# Designing a minibinder for an ArsR-type protein

The target is a bacterial HTH arsR-type domain-containing protein, or possibly one domain of it.

Target sequence: MACKPQTKKEMTGELKTILTAMAEIAGPCGCKDIAEKTGLESKAISCQLKSLKTNGYIDSPVRCKYSITAEGKAAL

Starting minibinder: SPEMERDTRALVNDARELVRENLRLLAGSPKYQRNLRRDLRAAQRFERVIQQGASEDILEDIWGEAMYIIIDVEDLAAEARNQ

Predicted complex (target, then binder):
């Protein structure tokens, strides 16, 4: 299964679900943390994290962990 | 699962090749070399772990780390274009 890059700054339902979960965790989190909160598959979450980071909705304050940005919160 | 192992190995290979390409492309930029070499060592380590037989929990961890490497390298390359 391959990740498909997203080139548009649009919030899909799955992206919104992931971003909402990250806002609720309120701290650096990884794919497993998001999977536990959302029920989504870890591999799908990893792909969407790439899209979210490219669009500026999350950043990576520590290696292998991600946090929602102000722009990400505004996009919810 | 054999599918998960195959997919994870493919992603790690993609990450390793992306790092090697950017080590060559950015050879004149010492600023990026330390981070890229760290990423290369991580990808090589993940290749070895998969080859030795990784549990599904370990494969999930490796998948996330390999995606992190790809994202990290893409960020470094974009920053380098703006230097």

All structures and outcomes here are computed rather than measured, with each substitution judged by how a model rates the predicted interface.

## 1. W63F and A78R

The variant with W63F and A78R, both in the binder's third helix, ranks far better than the start and becomes the baseline. W63 lay against target K43 and hydrogen-bonded to target S46. The smaller F63 gives up that bond but nestles among target C3, K43, S46 and C47. The binder's M4, L11 and M67 also gain contacts, while its E65 loses one.

R78 brings a positive charge near target K53, which is unlikely to help. A snugger phenylalanine is therefore the likelier explanation, though neither substitution is tested alone.

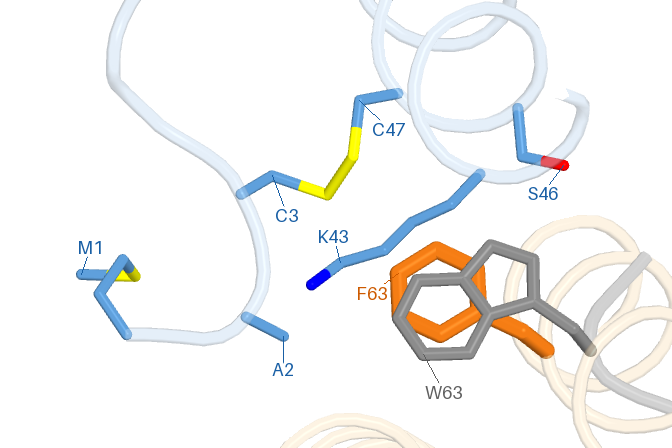
W63F beside target M1, A2, C3, K43, S46 and C47, with the old side chain gray, the new one orange and the target blue. In every panel, a dashed line is a polar contact in that particular model; the text follows the consensus of the predictions, so the two can differ.

## 2. A42W, E60L and M67Y

Combining A42W in helix 2 with E60L and M67Y in helix 3 ranks far worse. M67 rested on target S46, C47 and K50, whereas Y67 meets C47 and the target's N-terminal residues in a different pose. L60 reaches target K32, S42, K43 and S46, where E60 only grazed S42, and W42 finds no steady partner. The rigid tyrosine may not fit where methionine did.

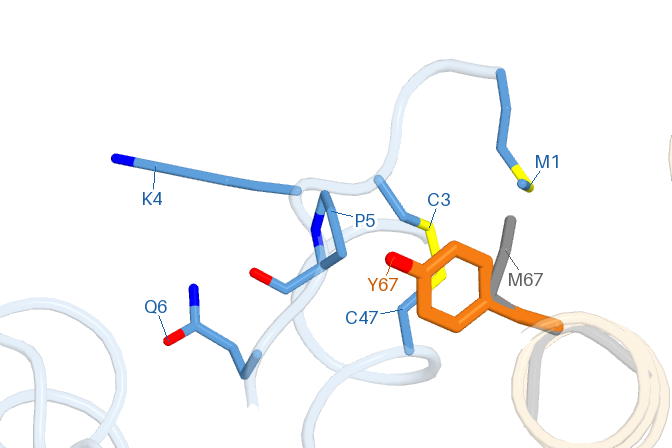
M67Y near target M1, C3, K4, P5 and C47, with the old binder overlaid on the new pose.

## 3. D39H and M67E

With D39H and M67E, the design ranks far worse. The binder cannot be placed confidently, so only the old contacts offer clues. D39, in helix 2, formed a salt bridge with target R63 that histidine cannot reproduce. Glutamate at 67 puts a charge where a nonpolar side chain covered the target helix, and burying it would probably be costly.

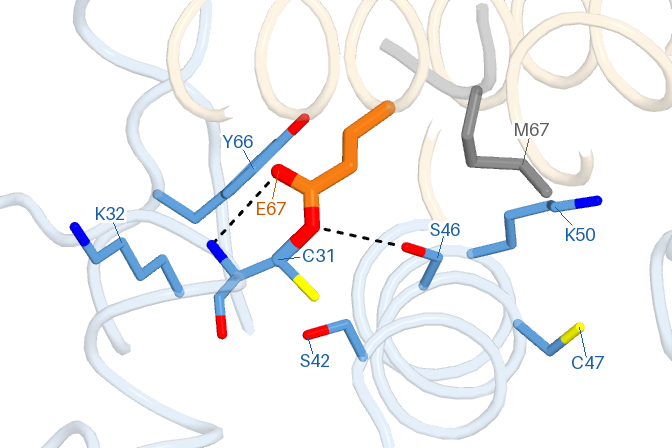
M67E with target S46, C47, K50 and their neighbors.

## 4. D7W, E65Y and D75A

D7W, E65Y and D75A together rank far worse, leaving no reliable pose. D7 in helix 1 paired with target K43, D75 in helix 3 paired with target K53, and E65 merely brushed target C64. Removing three negative charges, two of them in salt bridges, plausibly makes a poorer match for this lysine-rich surface.

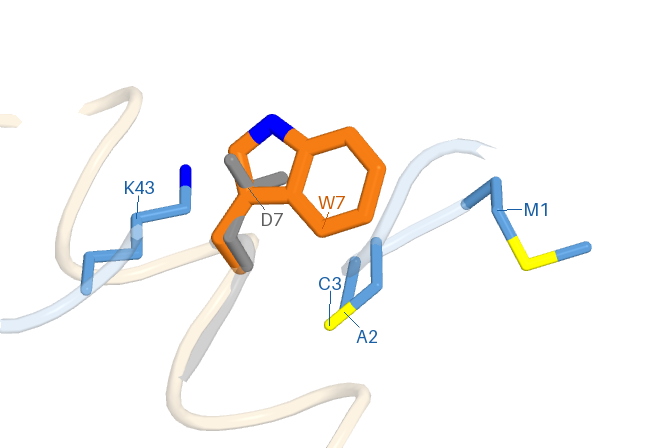
D7W near target M1, A2, C3 and K43, with the variant overlaid on the earlier pose.

## 5. R38Q and I69T

The pair R38Q and I69T ranks worse. The binder's R38, in helix 2, sat near the like-charged target R63, which I69 in helix 3 touched lightly. Neither replacement makes a steady contact. Relieving repulsion would ordinarily help, so the contacts do not readily explain this result.

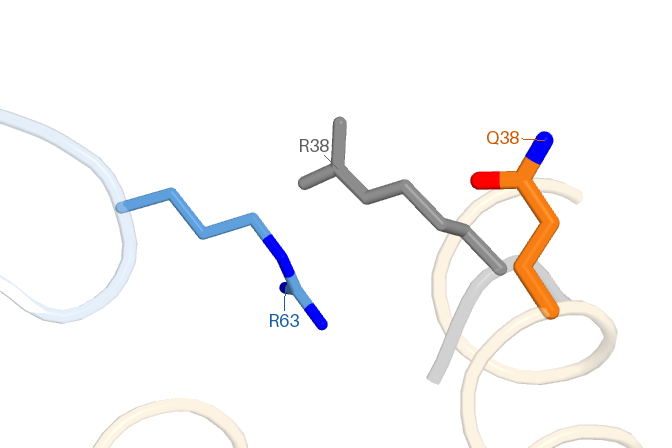
R38Q beside target R63.

## 6. R38G, D61W and Y68E

This variant carries R38G, D61W and Y68E, and ranks far worse. Its placement is uncertain, and each substitution has a possible cost. In helix 3, D61 formed a salt bridge with target K32, and the Y68 ring lay against the target loop at R63 and C64. Both the acid and the ring are gone, and glycine may also loosen helix 2.

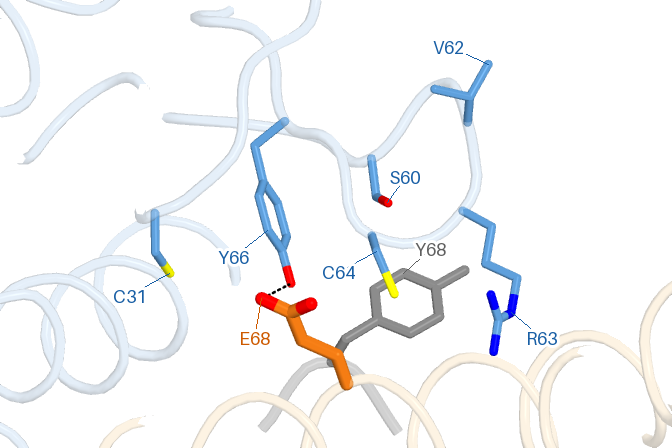
Y68E with target C31, S60, V62, R63, C64 and Y66.

## 7. M4E and Y68M

Introducing M4E and Y68M gives a design that ranks far worse, with no dependable pose. M4, early in helix 1, leaned on target K43. Glutamate could in principle pair with that lysine, but offers less nonpolar surface. Methionine keeps position 68 hydrophobic, yet lacks the flat ring that may suit target R63 and C64.

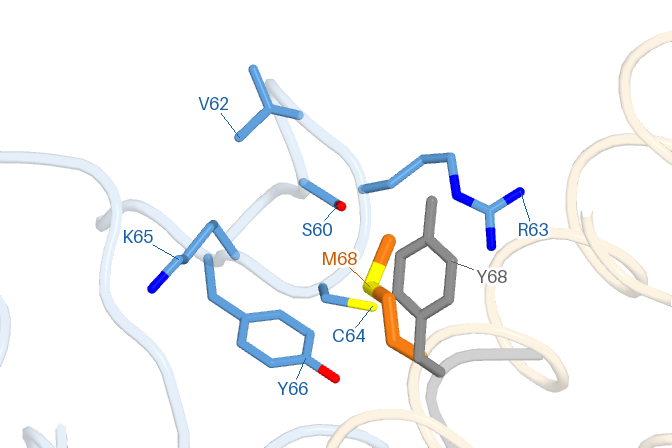
Y68M with target S60, V62, R63, C64, K65 and Y66.

## 8. A42L and G64S

A42L with G64S ranks better, and both join the baseline. In helix 3, G64 only skimmed target S46. Serine hydrogen-bonds to it and also rests against target C31, apparently filling a small gap. In helix 2, L42 just reaches target R63, where alanine had no steady contact. The binder's Y68 also picks up target Y66. Serine has the clearer structural case, but the gain belongs to the pair.

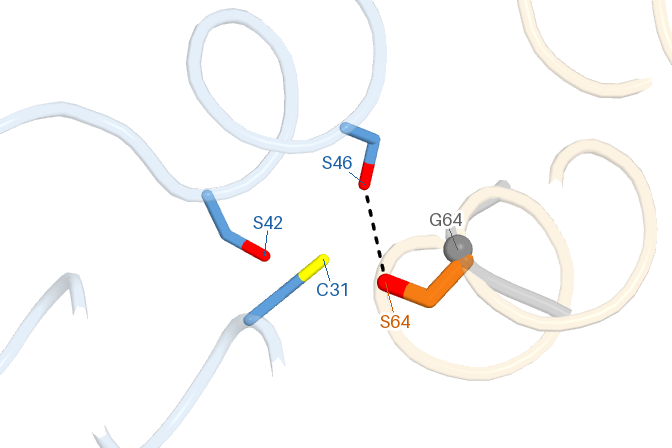
G64S beside target C31, S42 and S46.

## 9. D14W, E60N and Y68Q

Against the updated baseline, D14W, E60N and Y68Q rank far worse. Y68 spanned target R63, C64 and Y66. Glutamine keeps C64 and hydrogen-bonds to Y66, but lets go of R63. N60 touches target S42 more lightly than E60 did, while W14 in helix 1 settles against target M1. The new contacts seem a poor trade for those lost.

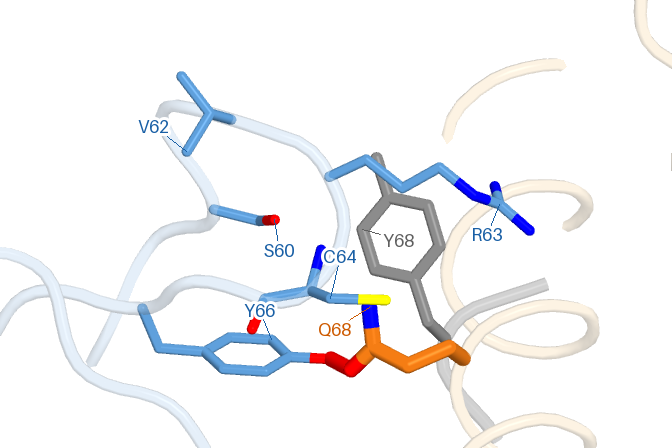
Y68Q with target S60, V62, R63, C64 and Y66.

## 10. L11M and Y68E

When L11M accompanies Y68E, the variant ranks far worse. M11 in helix 1 lies against target A2 and C3, where leucine only grazed M1 and A2. E68 retains target C64 and Y66 but loses R63, despite their opposite charges. The binder's D72 pairs with that arginine instead, and its F63 loses target S46. This suggests that position 68 needs a broad ring more than a complementary charge.

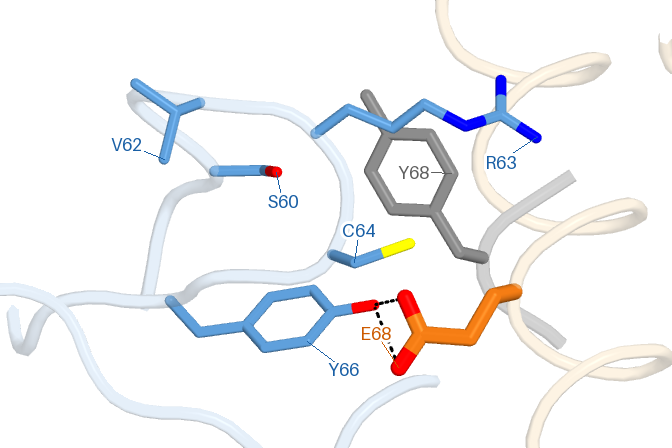
Y68E beside target S60, V62, R63, C64 and Y66.

## 11. D7E and M67E

D7E plus M67E ranks far worse, and the binder's position becomes uncertain. D7 touched target A2 and paired with target K43, and glutamate preserves its charge with a longer reach. M67E is the more drastic change, placing an acid where methionine met target S46, C47 and K50. Shared with variant 3, it is the stronger suspect, although D7E may contribute.

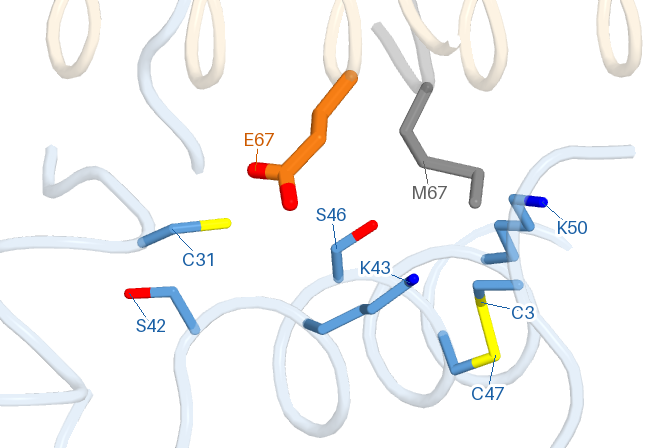
M67E among target C3, C31, S42, K43, S46, C47 and K50.

## 12. L11F and I69V

The L11F and I69V variant ranks far worse. F11 presses against target A2, which leucine touched lightly, and V69 brushes target R63 much as isoleucine did. Elsewhere, the binder's M4 loses target K43. These modest differences do not account for so large a drop.

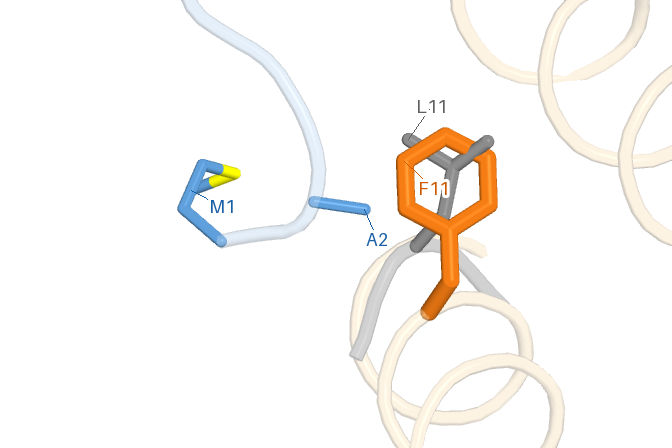
L11F beside target M1 and A2.

## 13. D7W and S64V

Pairing D7W with S64V ranks far worse and yields no trustworthy pose. Tryptophan again removes the acid that paired with target K43. Valine lacks the hydroxyl that S64 offered target S46, and adds branched bulk beside target C31. Either could be responsible.

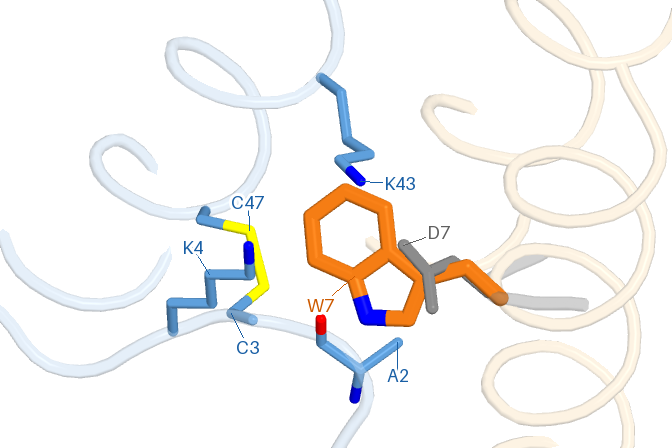
D7W near target A2, C3, K4, K43 and C47, with the variant overlaid on the earlier pose.

## 14. L23R, D39N and Y68F

With L23R, D39N and Y68F, the design ranks better, and all three carry into the baseline. F68 keeps tyrosine's contacts with target R63, C64 and Y66, suggesting that the hydroxyl is dispensable. N39 hydrogen-bonds to target R63 in place of the old salt bridge, while the binder's D72 takes up the charge pairing. Position 23, in helix 1, has no steady target contact before or after. Which substitution drives the gain is unresolved.

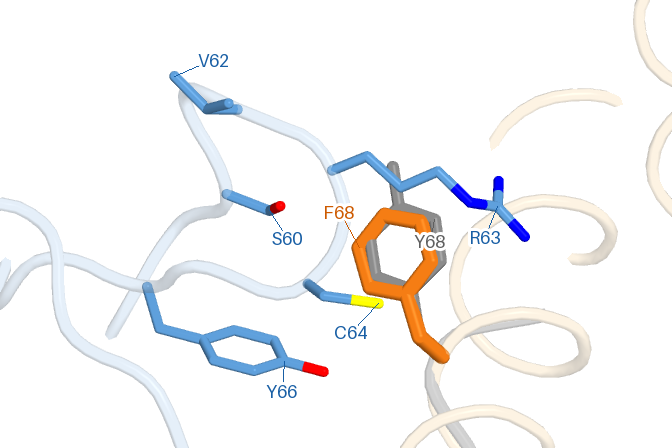
Y68F with target S60, V62, R63, C64 and Y66.

## 15. L11I, R38Y and I71Y

The combination of L11I, R38Y and I71Y ranks worse. In helix 3, Y71 keeps isoleucine's contacts with target K50, K53 and Y66 and adds hydrogen bonding to the target backbone at S46 and K50. I11 extends from target A2 to C3, and Y38 rests on target R63 without the like charge. However, the binder's D7, E60 and F63 lose packing against target K43, S42 and A2, respectively. Accommodating the new side chains may disturb the fit elsewhere.

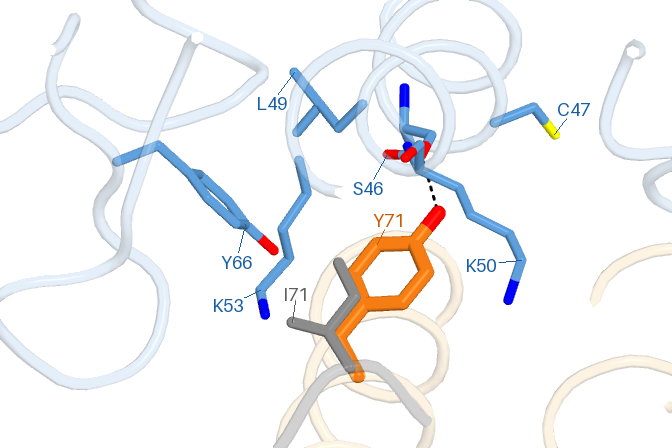
I71Y among target S46, C47, L49, K50, K53 and Y66.

## 16. R38Q and M67I

R38Q with M67I ranks about the same, so the baseline stays. Q38 removes the like charge near target R63 and makes no steady contact. I67 keeps target S46 but not C47 or K50, and the binder's D7 and S64 lose packing against target A2 and C31. Isoleucine seems tolerable at 67, unless the two substitutions offset each other.

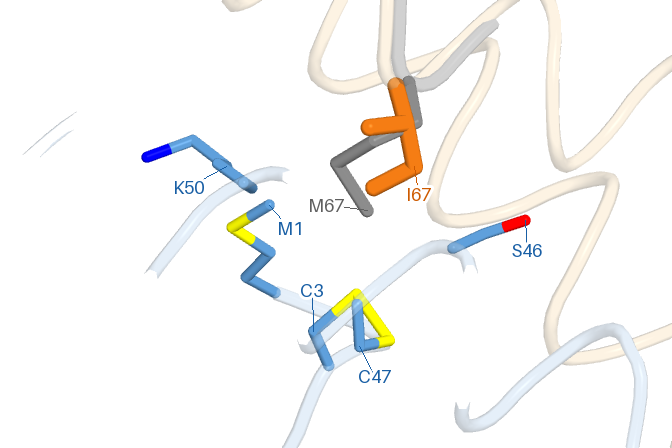
M67I with target M1, C3, S46, C47 and K50.

## 17. L42A and S64V

Making L42A and S64V together ranks far worse. Position 42 grazes target R63 with either side chain. V64 meets target S46, L49 and Y66 instead of serine's partner C31, and the pose shifts. The binder's E65 gains a salt bridge with target R63, but its D61 loses the one with target K32. Valine may be too bulky for this close approach, which would also fit variant 13.

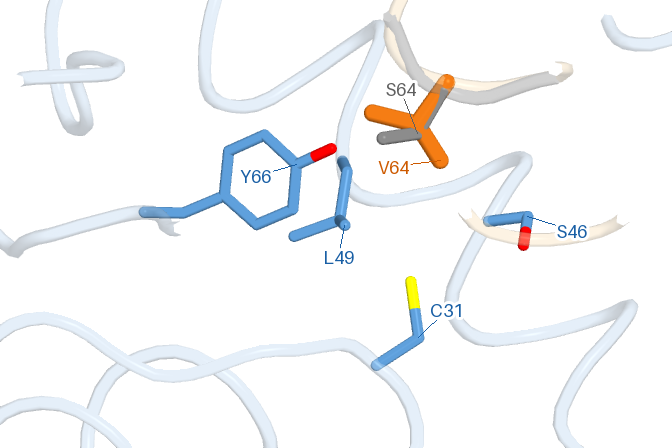
S64V near target C31, S46, L49 and Y66, with the old binder overlaid on the new pose.

## 18. N39D and F68L

The variant with N39D and F68L ranks far worse and cannot be confidently positioned. N39 hydrogen-bonded to target R63, but aspartate served there in earlier baselines. Suspicion therefore falls on leucine, which is hydrophobic but lacks the aromatic face that F68 presented to target R63, C64 and Y66.

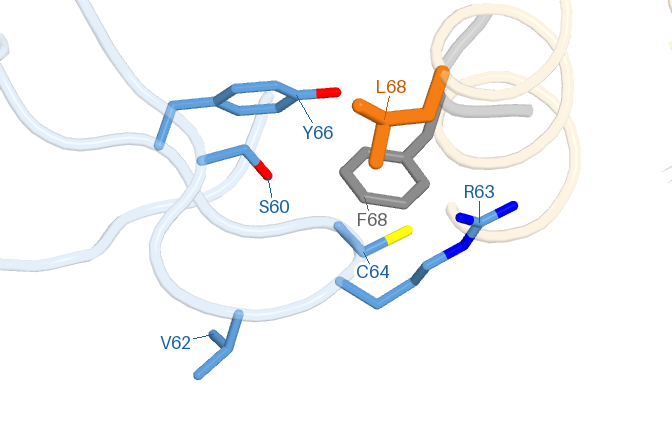
F68L with target S60, V62, R63, C64 and Y66.

## What this target wants

The best design is variant 14, carrying L23R, D39N, A42L, W63F, G64S, Y68F and A78R. It ranks far better than the start, and its interface is predicted with confidence.

Final sequence: SPEMERDTRALVNDARELVRENRRLLAGSPKYQRNLRRNLRLAQRFERVIQQGASEDILEDIFSEAMFIIIDVEDLAREARNQ

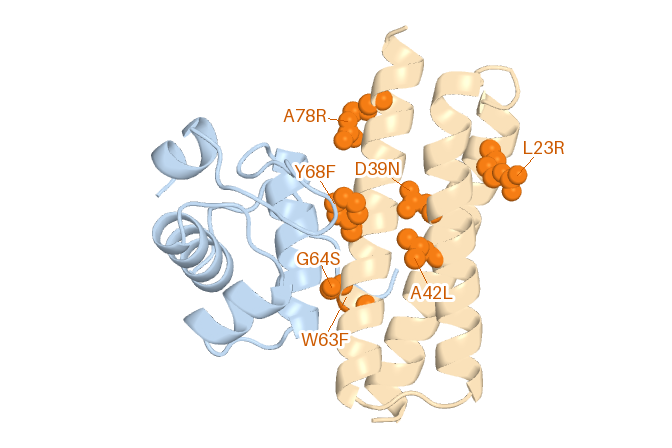
The final complex, with the target pale blue, the binder pale orange and side chains that differ from the start as orange spheres.

The predictions favor an interface carried by the binder's third helix. Its center has phenylalanine at 63 against target K43, S46 and C47, a small residue such as serine at 64, and a nonpolar, nonaromatic side chain at 67. Position 68 favors an aromatic ring against target R63, C64 and Y66: every variant without one ranks far worse, though each carries other substitutions too. The binder's I70 and I71 extend the nonpolar patch over target K50.

Around this center, the predictions favor acids facing the target's positive charges. Binder D7, D61, D72, E74 and D75 pair with target K43, K32, R63, K50 and K53, respectively. Binder N39 adds a hydrogen bond to target R63, while binder M4 and L11 cover target K43 and A2.

The changes to avoid, as far as combined substitutions can show, are losing the ring at 68, glutamate or tyrosine at 67, valine at 64, and hydrophobic replacements for the acids at 7, 61 and 75. Extra contacts alone do not ensure a better ranking, especially when the pose moves or established contacts are lost.